The starting design was a 64-residue minibinder that laid two helices against single-stranded DNA-binding protein from Pneumocystis. All structures and binding outcomes described here were predicted by computation, and none was measured experimentally.

Target sequence (possibly one domain of the protein): MCFSEASRDLAKISLIGRVGNELVVETSQSGRDFIKYSLACQTSPDRTSWFRIVNFDPRLNTYMLSFIKKGQRALVYVDGTVQLNPYTTEDGKKHTNISVIQRSVQVLRTSRESAEKDVSQEAVDKN

Starting binder sequence: SSSSLSDAEIAERIRMIELMIRNHRTAKKFLKENAGDEEHGKQLLAELDEDIAELKAMLAKLKA

Predicted complex (target, then binder):
Amino acid sequence: MCFSEASRDLAKISLIGRVGNELVVETSQSGRDFIKYSLACQTSPDRTSWFRIVNFDPRLNTYMLSFIKKGQRALVYVDGTVQLNPYTTEDGKKHTNISVIQRSVQVLRTSRESAEKDVSQEAVDKN
Amino acid sequence: SSSSLSDAEIAERIRMIELMIRNHRTAKKFLKENAGDEEHGKQLLAELDEDIAELKAMLAKLKA
């Protein structure tokens, strides 16, 4: 009865970017397997945006793990739906946590050569 | 060469390479429609074209 209901509205996103972490199958408290990963999208010469991707489709889990080996920063094309989760920190500032629920993924490249450039800029942004 | 791979392994590799070429074509269409006039879009399109060329070369070697 509450498995899924037809959505009245739609929030879609399409992304081409590089996988930023090792793909690991996790299990939710309800027993549902998923992969959670970060996708780096360089949208201008000086800007890389990071998206949190969550995949619940077990066929896509198998597909991604068969193509993307440990340590690879694969280039992928992702379609998904967007969930925005607003929250307020203790200082009163409002923030939004954005998650992309993966609907499809297409592996484009699995070489590690193209990944080295993006990693150094991400580390700077953290501090 | 073919003596190092079984016929089934060769067929599987051909299928995987053909899938990756199709994936590139889909991604290129999306990029052309949404970022084709932008510098980063042009750069990524060029990278995808290089990938396709490499994949086609691999495919030709397997089919030879």
């Amino acid at each position: 009865m509450c498995f899924s209901e037809a959505s009245r509205d739609l929030a879609k996103i399409s992304l081409i970017g590089r996988v930023g972490n090792e793909l690991v199958v996790e299990t939710s408290q309800s027993g549902r397997d998923f992969i959670k990963y970060s996708l780096a999208c360089q949208t201008s010469p000086d800007r890389t945006s990071w998206f949190r991707i969550v995949n619940f489709d077990p066929r896509l889990n198998t597909y991604m793990l068969s193509f993307i080996k440990k340590g690879q920063r694969a280039l992928v094309y992702v379609d998904g739906t967007v969930q925005l989760n607003p929250y307020t920190t203790e200082d009163g500032k409002k923030h939004t946590n954005i998650s992309v629920i993966q609907r499809s993924v297409q592996v484009l490249r699995t070489s590690r050569e193209s990944a080295e450039k993006d990693v150094s800029q991400e580390a700077v942004d953290k501090n | 060469s073919s003596s190092s791979l079984s016929d089934a392994e060769i067929a599987e590799r051909i299928r995987m390479i053909e899938l990756m070429i199709r994936n590139h074509r889909t991604a290129k269409k999306f990029l052309k429609e949404n970022a084709g006039d932008e510098e980063h879009g042009k750069q990524l399109l060029a990278e995808l074209d290089e990938d396709i060329a490499e994949l086609k070369a691999m495919l030709a070697k397997l089919k030879a």

The binder's first helix made most of the contacts. Its M16, L19 and M20 gathered around target F67, while N23, H24, T26, A27, F30 and L31 ran across the target strands carrying I16, Y77 and L108. On the second helix, H40 and L44 touched target T43 and I16, and E47 and D51 formed salt bridges with target R109. Below, residues are the binder's unless marked as the target's.

## Variant 1

The first mutations were M to L at position 20 and H to Y at position 24. M20 had rested on target F67, and H24 had hydrogen-bonded to the backbone of target L108. The pair was predicted to destabilize the complex greatly. No reliable binding arrangement emerged, possibly because the larger tyrosine could not reproduce the backbone bond.

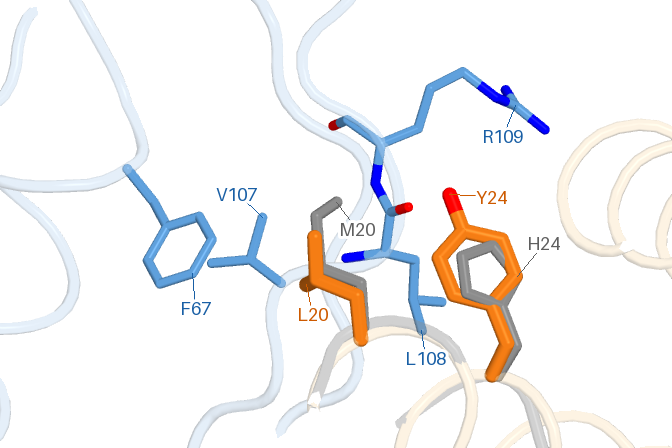
Mutations H to Y at 24 and M to L at 20 near target F67 and L108, with old side chains gray, new ones orange and target residues blue. Throughout, dashed lines are the polar contacts of just the one model drawn; the text counts only contacts that most of the models share.

## Variant 2

M to Y at position 58 replaced a second-helix residue that had no lasting target contact. Predicted binding was about the same, and the starting design stayed. The binder shifted, with Y58 reaching target E116 and V119 and R13 and I17 also gaining contacts, so the contacts alone did not explain the result.

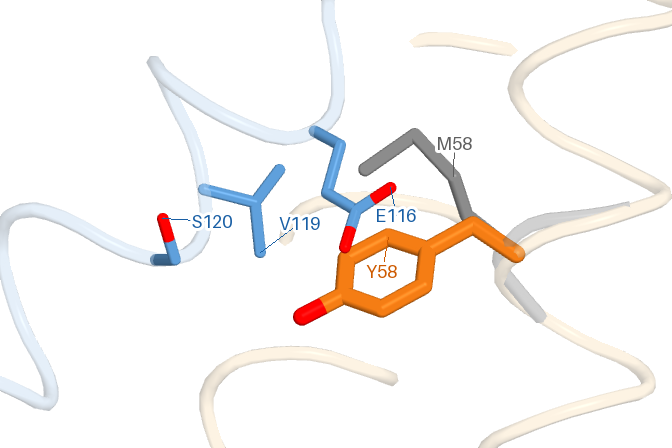
M to Y at 58, with target E116, V119 and S120.

## Variant 3

L to F at position 44 came with D to W at position 51. L44 had touched target I16, and D51 had paired with target R109. This was a far poorer predicted binder. It could not be placed with confidence, perhaps because two added rings crowded the interface.

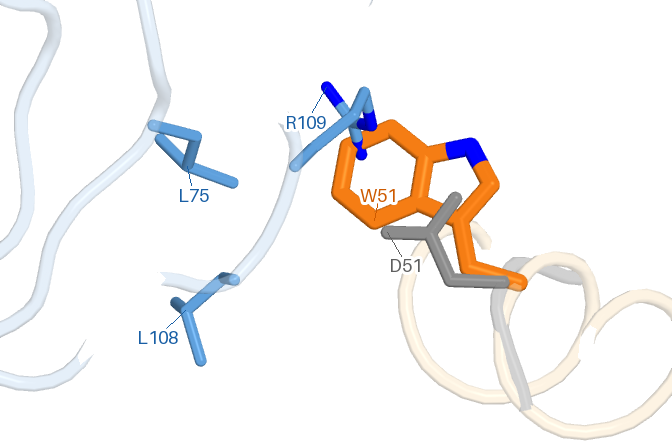
D to W at 51, with target L75, L108 and R109.

## Variant 4

F to Y at position 30 altered a ring lying against target S14 and Y77, and E to W at position 47 replaced a partner of target R109. Predicted binding was much poorer, with no dependable placement. Burying a hydroxyl or trading a charge for bulk could each have been costly.

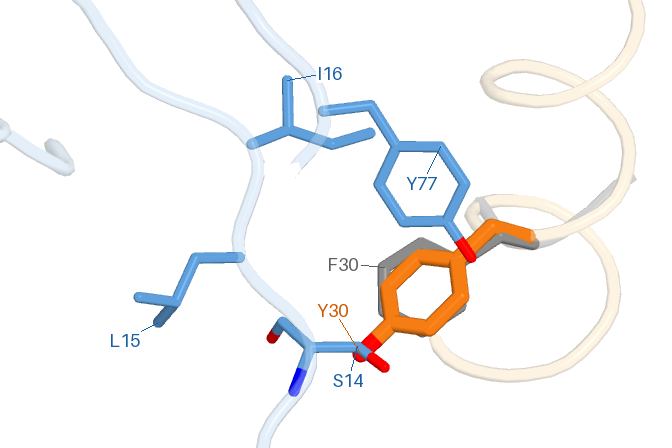
F to Y at 30, with target S14, I16 and Y77.

## Variant 5

L to M at position 44 and E to K at position 47 changed residues contacting target I16 and R109, respectively. Together they were predicted to destabilize the complex severely, leaving its geometry uncertain. Lysine may have been repelled by the target arginine, though the two effects were not separated.

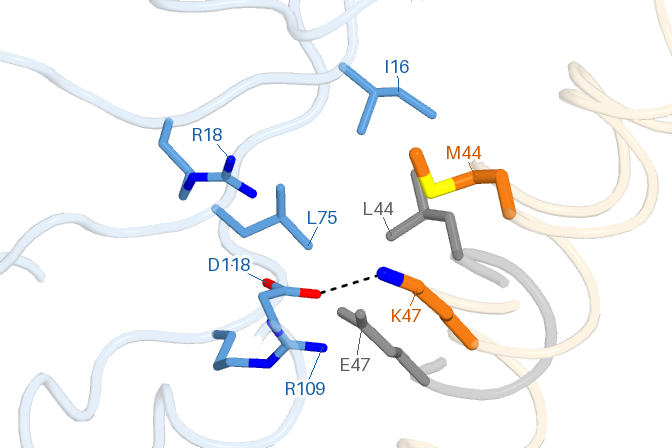
E to K at 47 and L to M at 44, with target I16, R18 and R109.

## Variant 6

A to L at position 27 enlarged a side chain tucked against target Y77 and L108. This mutation alone gave a far poorer predicted binder with no clear docking arrangement. The helix probably lay too close to the target strands to admit a leucine.

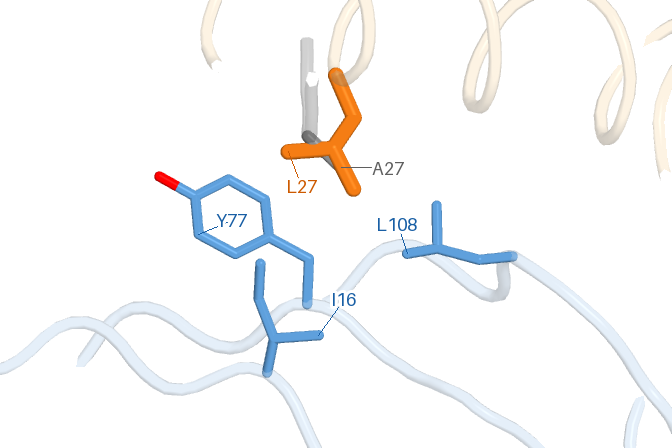
A to L at 27, with target I16, Y77 and L108.

## Variant 7

A to R at position 27 and L to K at position 44 replaced nonpolar residues facing target Y77, L108 and I16. The complex was predicted to be much less stable, and the binder found no settled position. Long, charged side chains likely suited this largely hydrophobic surface poorly.

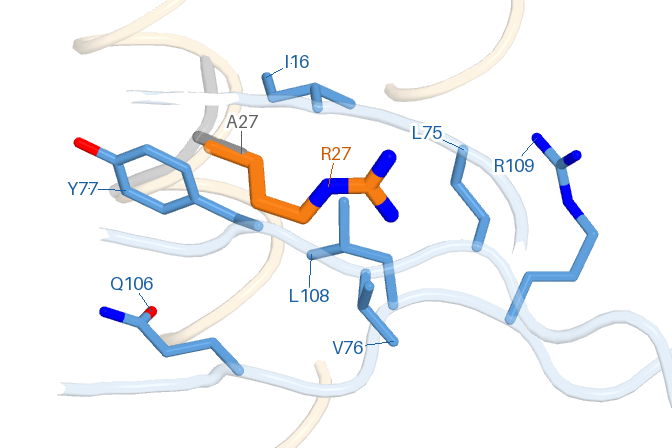
A to R at 27, with target I16, Y77 and L108.

## Variant 8

M to K at position 16 was combined with M to Y at position 58. M16 had leaned on target F67, whereas M58 had lacked a steady partner. The pair was predicted to stabilize the complex greatly, and this became the best design so far.

K16 kept the contact with target F67, reached target V119 and hydrogen-bonded to the backbone of target S66, despite the like charge of target K69 nearby. Y58 lay against target A115 and E116. R13 gained a salt bridge to target E116, while E47 lost its bridge to target R109. Since Y58 alone had changed little, the gain probably required lysine, whose hydrocarbon stem can pack while its tip donates a hydrogen bond.

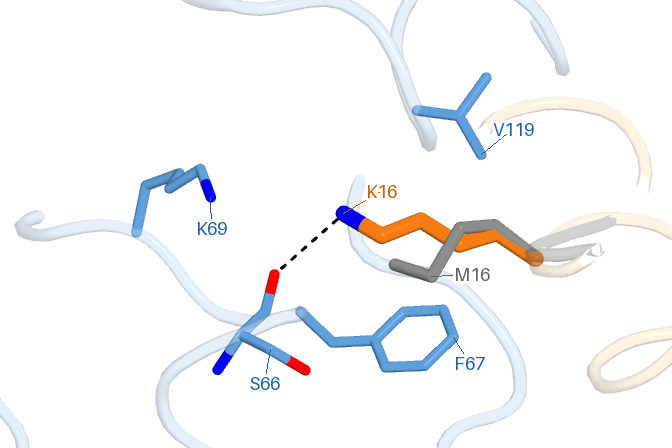
M to K at 16, with target S66, F67, K69 and V119.

## Variant 9

M to V at position 20 and E to D at position 54 shortened two side chains. M20 had touched target F67, R109 and D118, and E54 had bonded to target R109 and the backbone of target A115. The variant was a much poorer predicted binder. V20 still met target F67, but D54 and R13 lost their contacts, suggesting that reach mattered here.

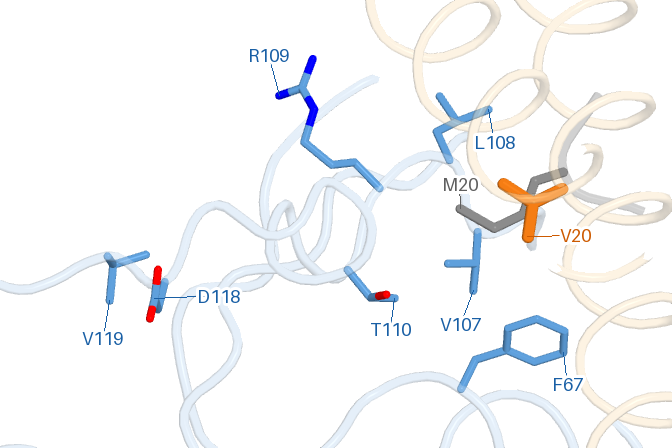
M to V at 20, with target F67, L108, R109 and D118.

## Variant 10

T to S at position 26 accompanied the reversion Y to M at position 58. T26 had contacted target Y77 and Q106, and Y58 target A115 and E116. Predicted stability hardly moved, and neither mutation was kept. S26 hydrogen-bonded to target Q106, which may have offset the contacts lost by M58 and R13.

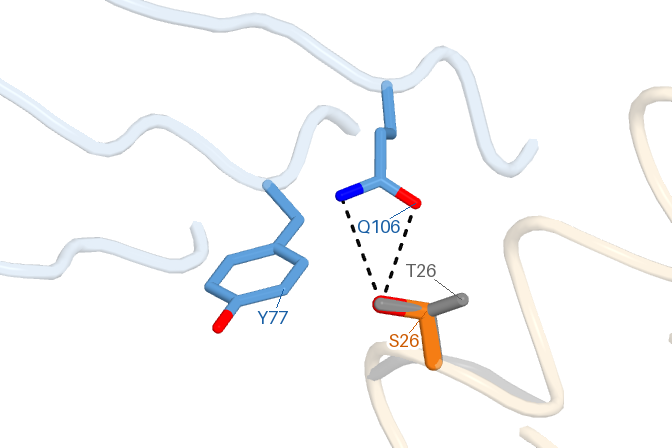
T to S at 26, with target Y77 and Q106.

## Variant 11

A to W at position 27 put the largest side chain where alanine had met target L108. It was predicted to destabilize the complex sharply. As with leucine and arginine, no trustworthy arrangement appeared, again pointing to a lack of room.

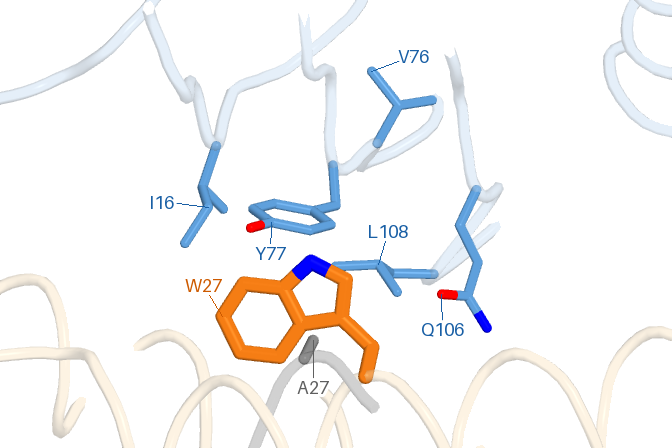
A to W at 27, with target I16, Y77 and L108.

## Variant 12

H to N at position 24 was paired with L to Y at position 55. H24 had by now been resting against target L108 and R109, and L55 against target A115. This better predicted binder became the best design so far.

Both new residues hydrogen-bonded to the backbone of target L108. Y55 also bonded to target D118 while still touching target A115. Satisfying the strand's exposed backbone groups plausibly helped, although neither mutation was tested alone.

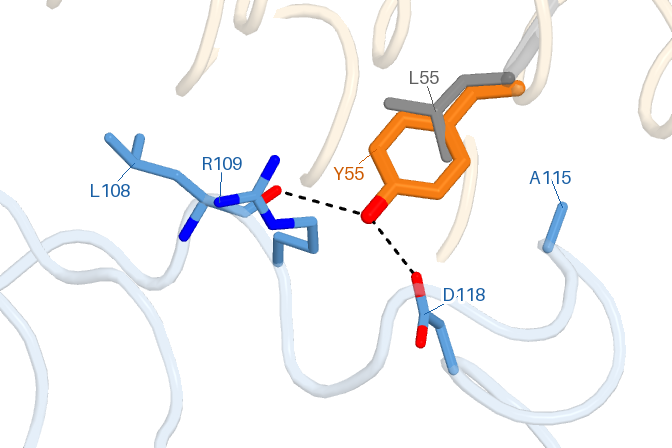
L to Y at 55, with target L108, A115 and D118.

## Variant 13

I to V at position 17 and L to Q at position 19 changed one residue touching target V119 and another touching target Y63 and F67. Predicted binding was essentially unchanged, and the mutations were not carried forward. V17 kept its contact, Q19 only grazed the two rings, and K16 lost its backbone bond, so these details seemed to have some latitude.

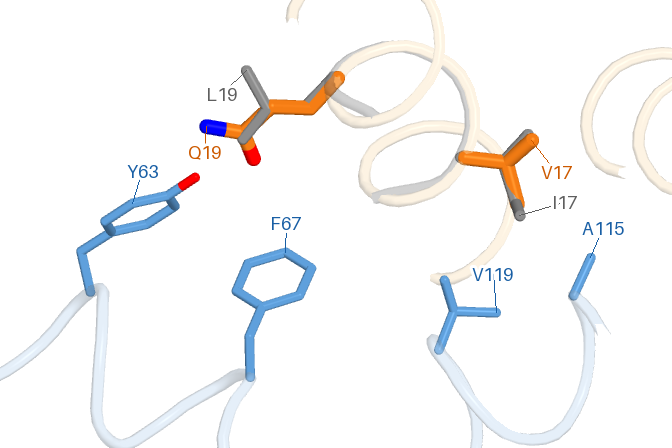
L to Q at 19 and I to V at 17, with target Y63, F67 and V119.

## Variant 14

D to N at position 51 removed the charge from a residue salt-bridged to target R109. The mutation was predicted to stabilize the complex and joined the best design so far. N51 lay against the same arginine and hydrogen-bonded to it. With E54 available to balance that charge, a neutral amide may have been cheaper to bury than another carboxylate.

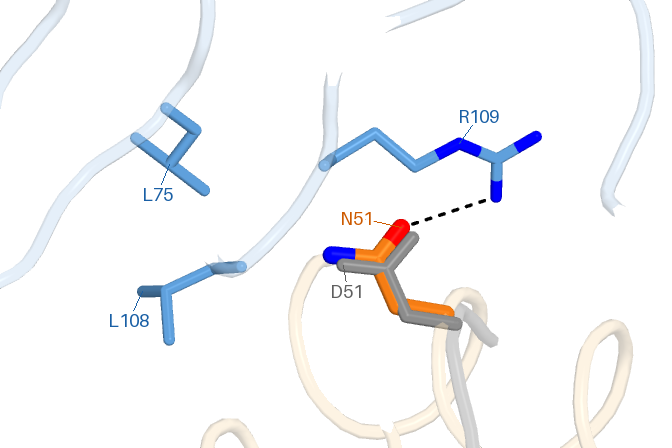
D to N at 51, with target L75, L108 and R109.

## Variant 15

F to G at position 30 came with N to Q at position 51. F30 had covered target S14, I16 and Y77, and N51 had bonded to target R109. The result was a poorer predicted binder. G30 scarcely reached target Y77, and Q51 bonded instead to the backbone of target L108. Lost ring packing and glycine's low helix propensity were plausible causes, though glutamine could have contributed.

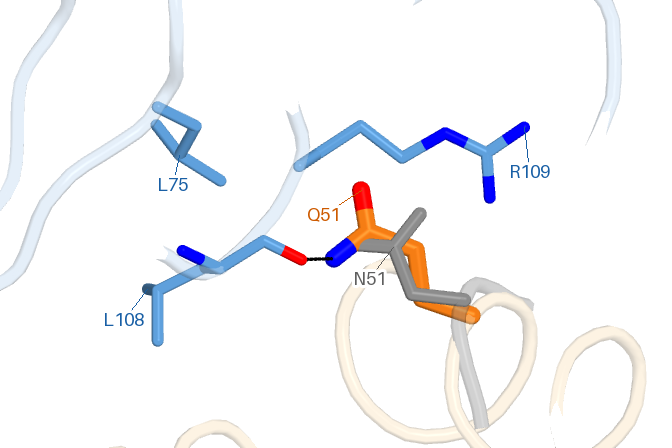
N to Q at 51, with target L75, L108 and R109.

## Variant 16

N to Y at position 51 exchanged the amide bonded to target R109 for a ring. The complex was predicted to be about as stable, so N51 stayed. Y51 lay against the arginine without a hydrogen bond, and L31 gained contact with target I16. Packing may have made up for the missing bond.

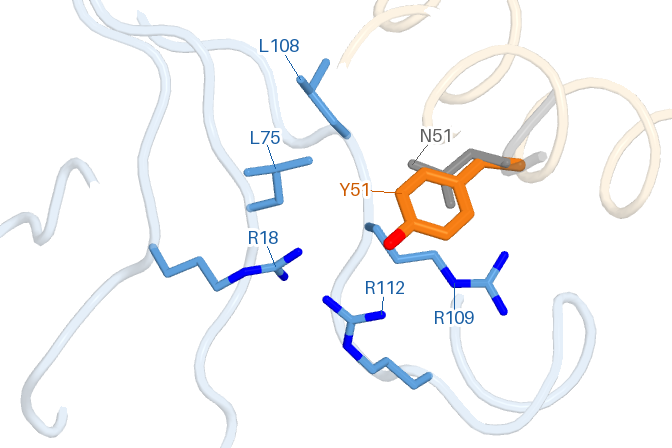
N to Y at 51, with target R18, L75, L108 and R109.

## Variant 17

L to V at position 44 was combined with Y to M at position 58. L44 had contacted target I16, and Y58 target A115, E116 and V119. Predicted binding was far poorer. V44 hardly reached target I16, and M58 lost target V119. Because methionine at 58 had been tolerated earlier, valine was the likelier cause, although the surrounding design had since changed.

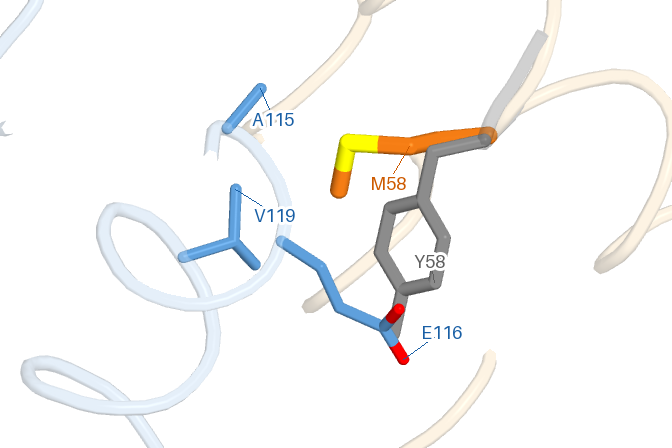
Y to M at 58, with target A115, E116 and V119.

## The resulting design

The overall best was variant 14, a far better predicted binder than the start. It carried M to K at position 16, H to N at 24, D to N at 51, L to Y at 55 and M to Y at 58.

Final binder sequence: SSSSLSDAEIAERIRKIELMIRNNRTAKKFLKENAGDEEHGKQLLAELDENIAEYKAYLAKLKA

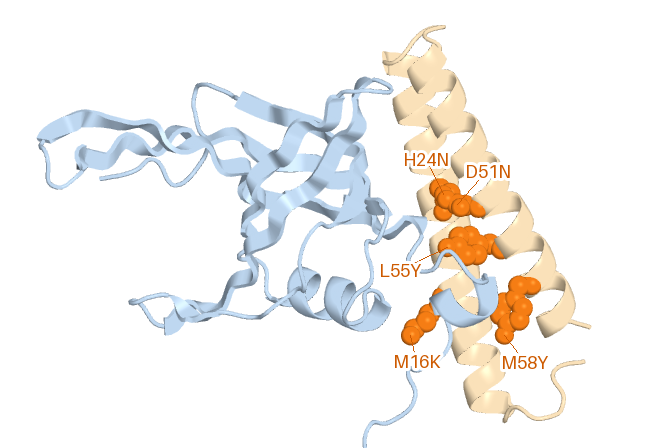
The final complex, with the target pale blue, the binder pale orange and mutated side chains as orange spheres.

## What the target wanted

The predictions favored a close nonpolar fit over target I16, Y77 and L108, with alanine at binder position 27, phenylalanine at 30 and leucine at 44. Long side chains, K16 and M20, suited target F67. N23, N24 and Y55 supplied hydrogen bonds to the backbone of target V107 and L108. Around target R109, the favored combination was glutamate at 54 with neutral asparagine or tyrosine at 51. R13, Y55 and Y58 extended the interface onto the target helix spanning A115 to V119.

The predictions argued most clearly against enlarging position 27. Variants replacing M20, F30, L44, E47 or E54 also fared poorly, though always with a second mutation present, so the case for preserving each of those was less certain.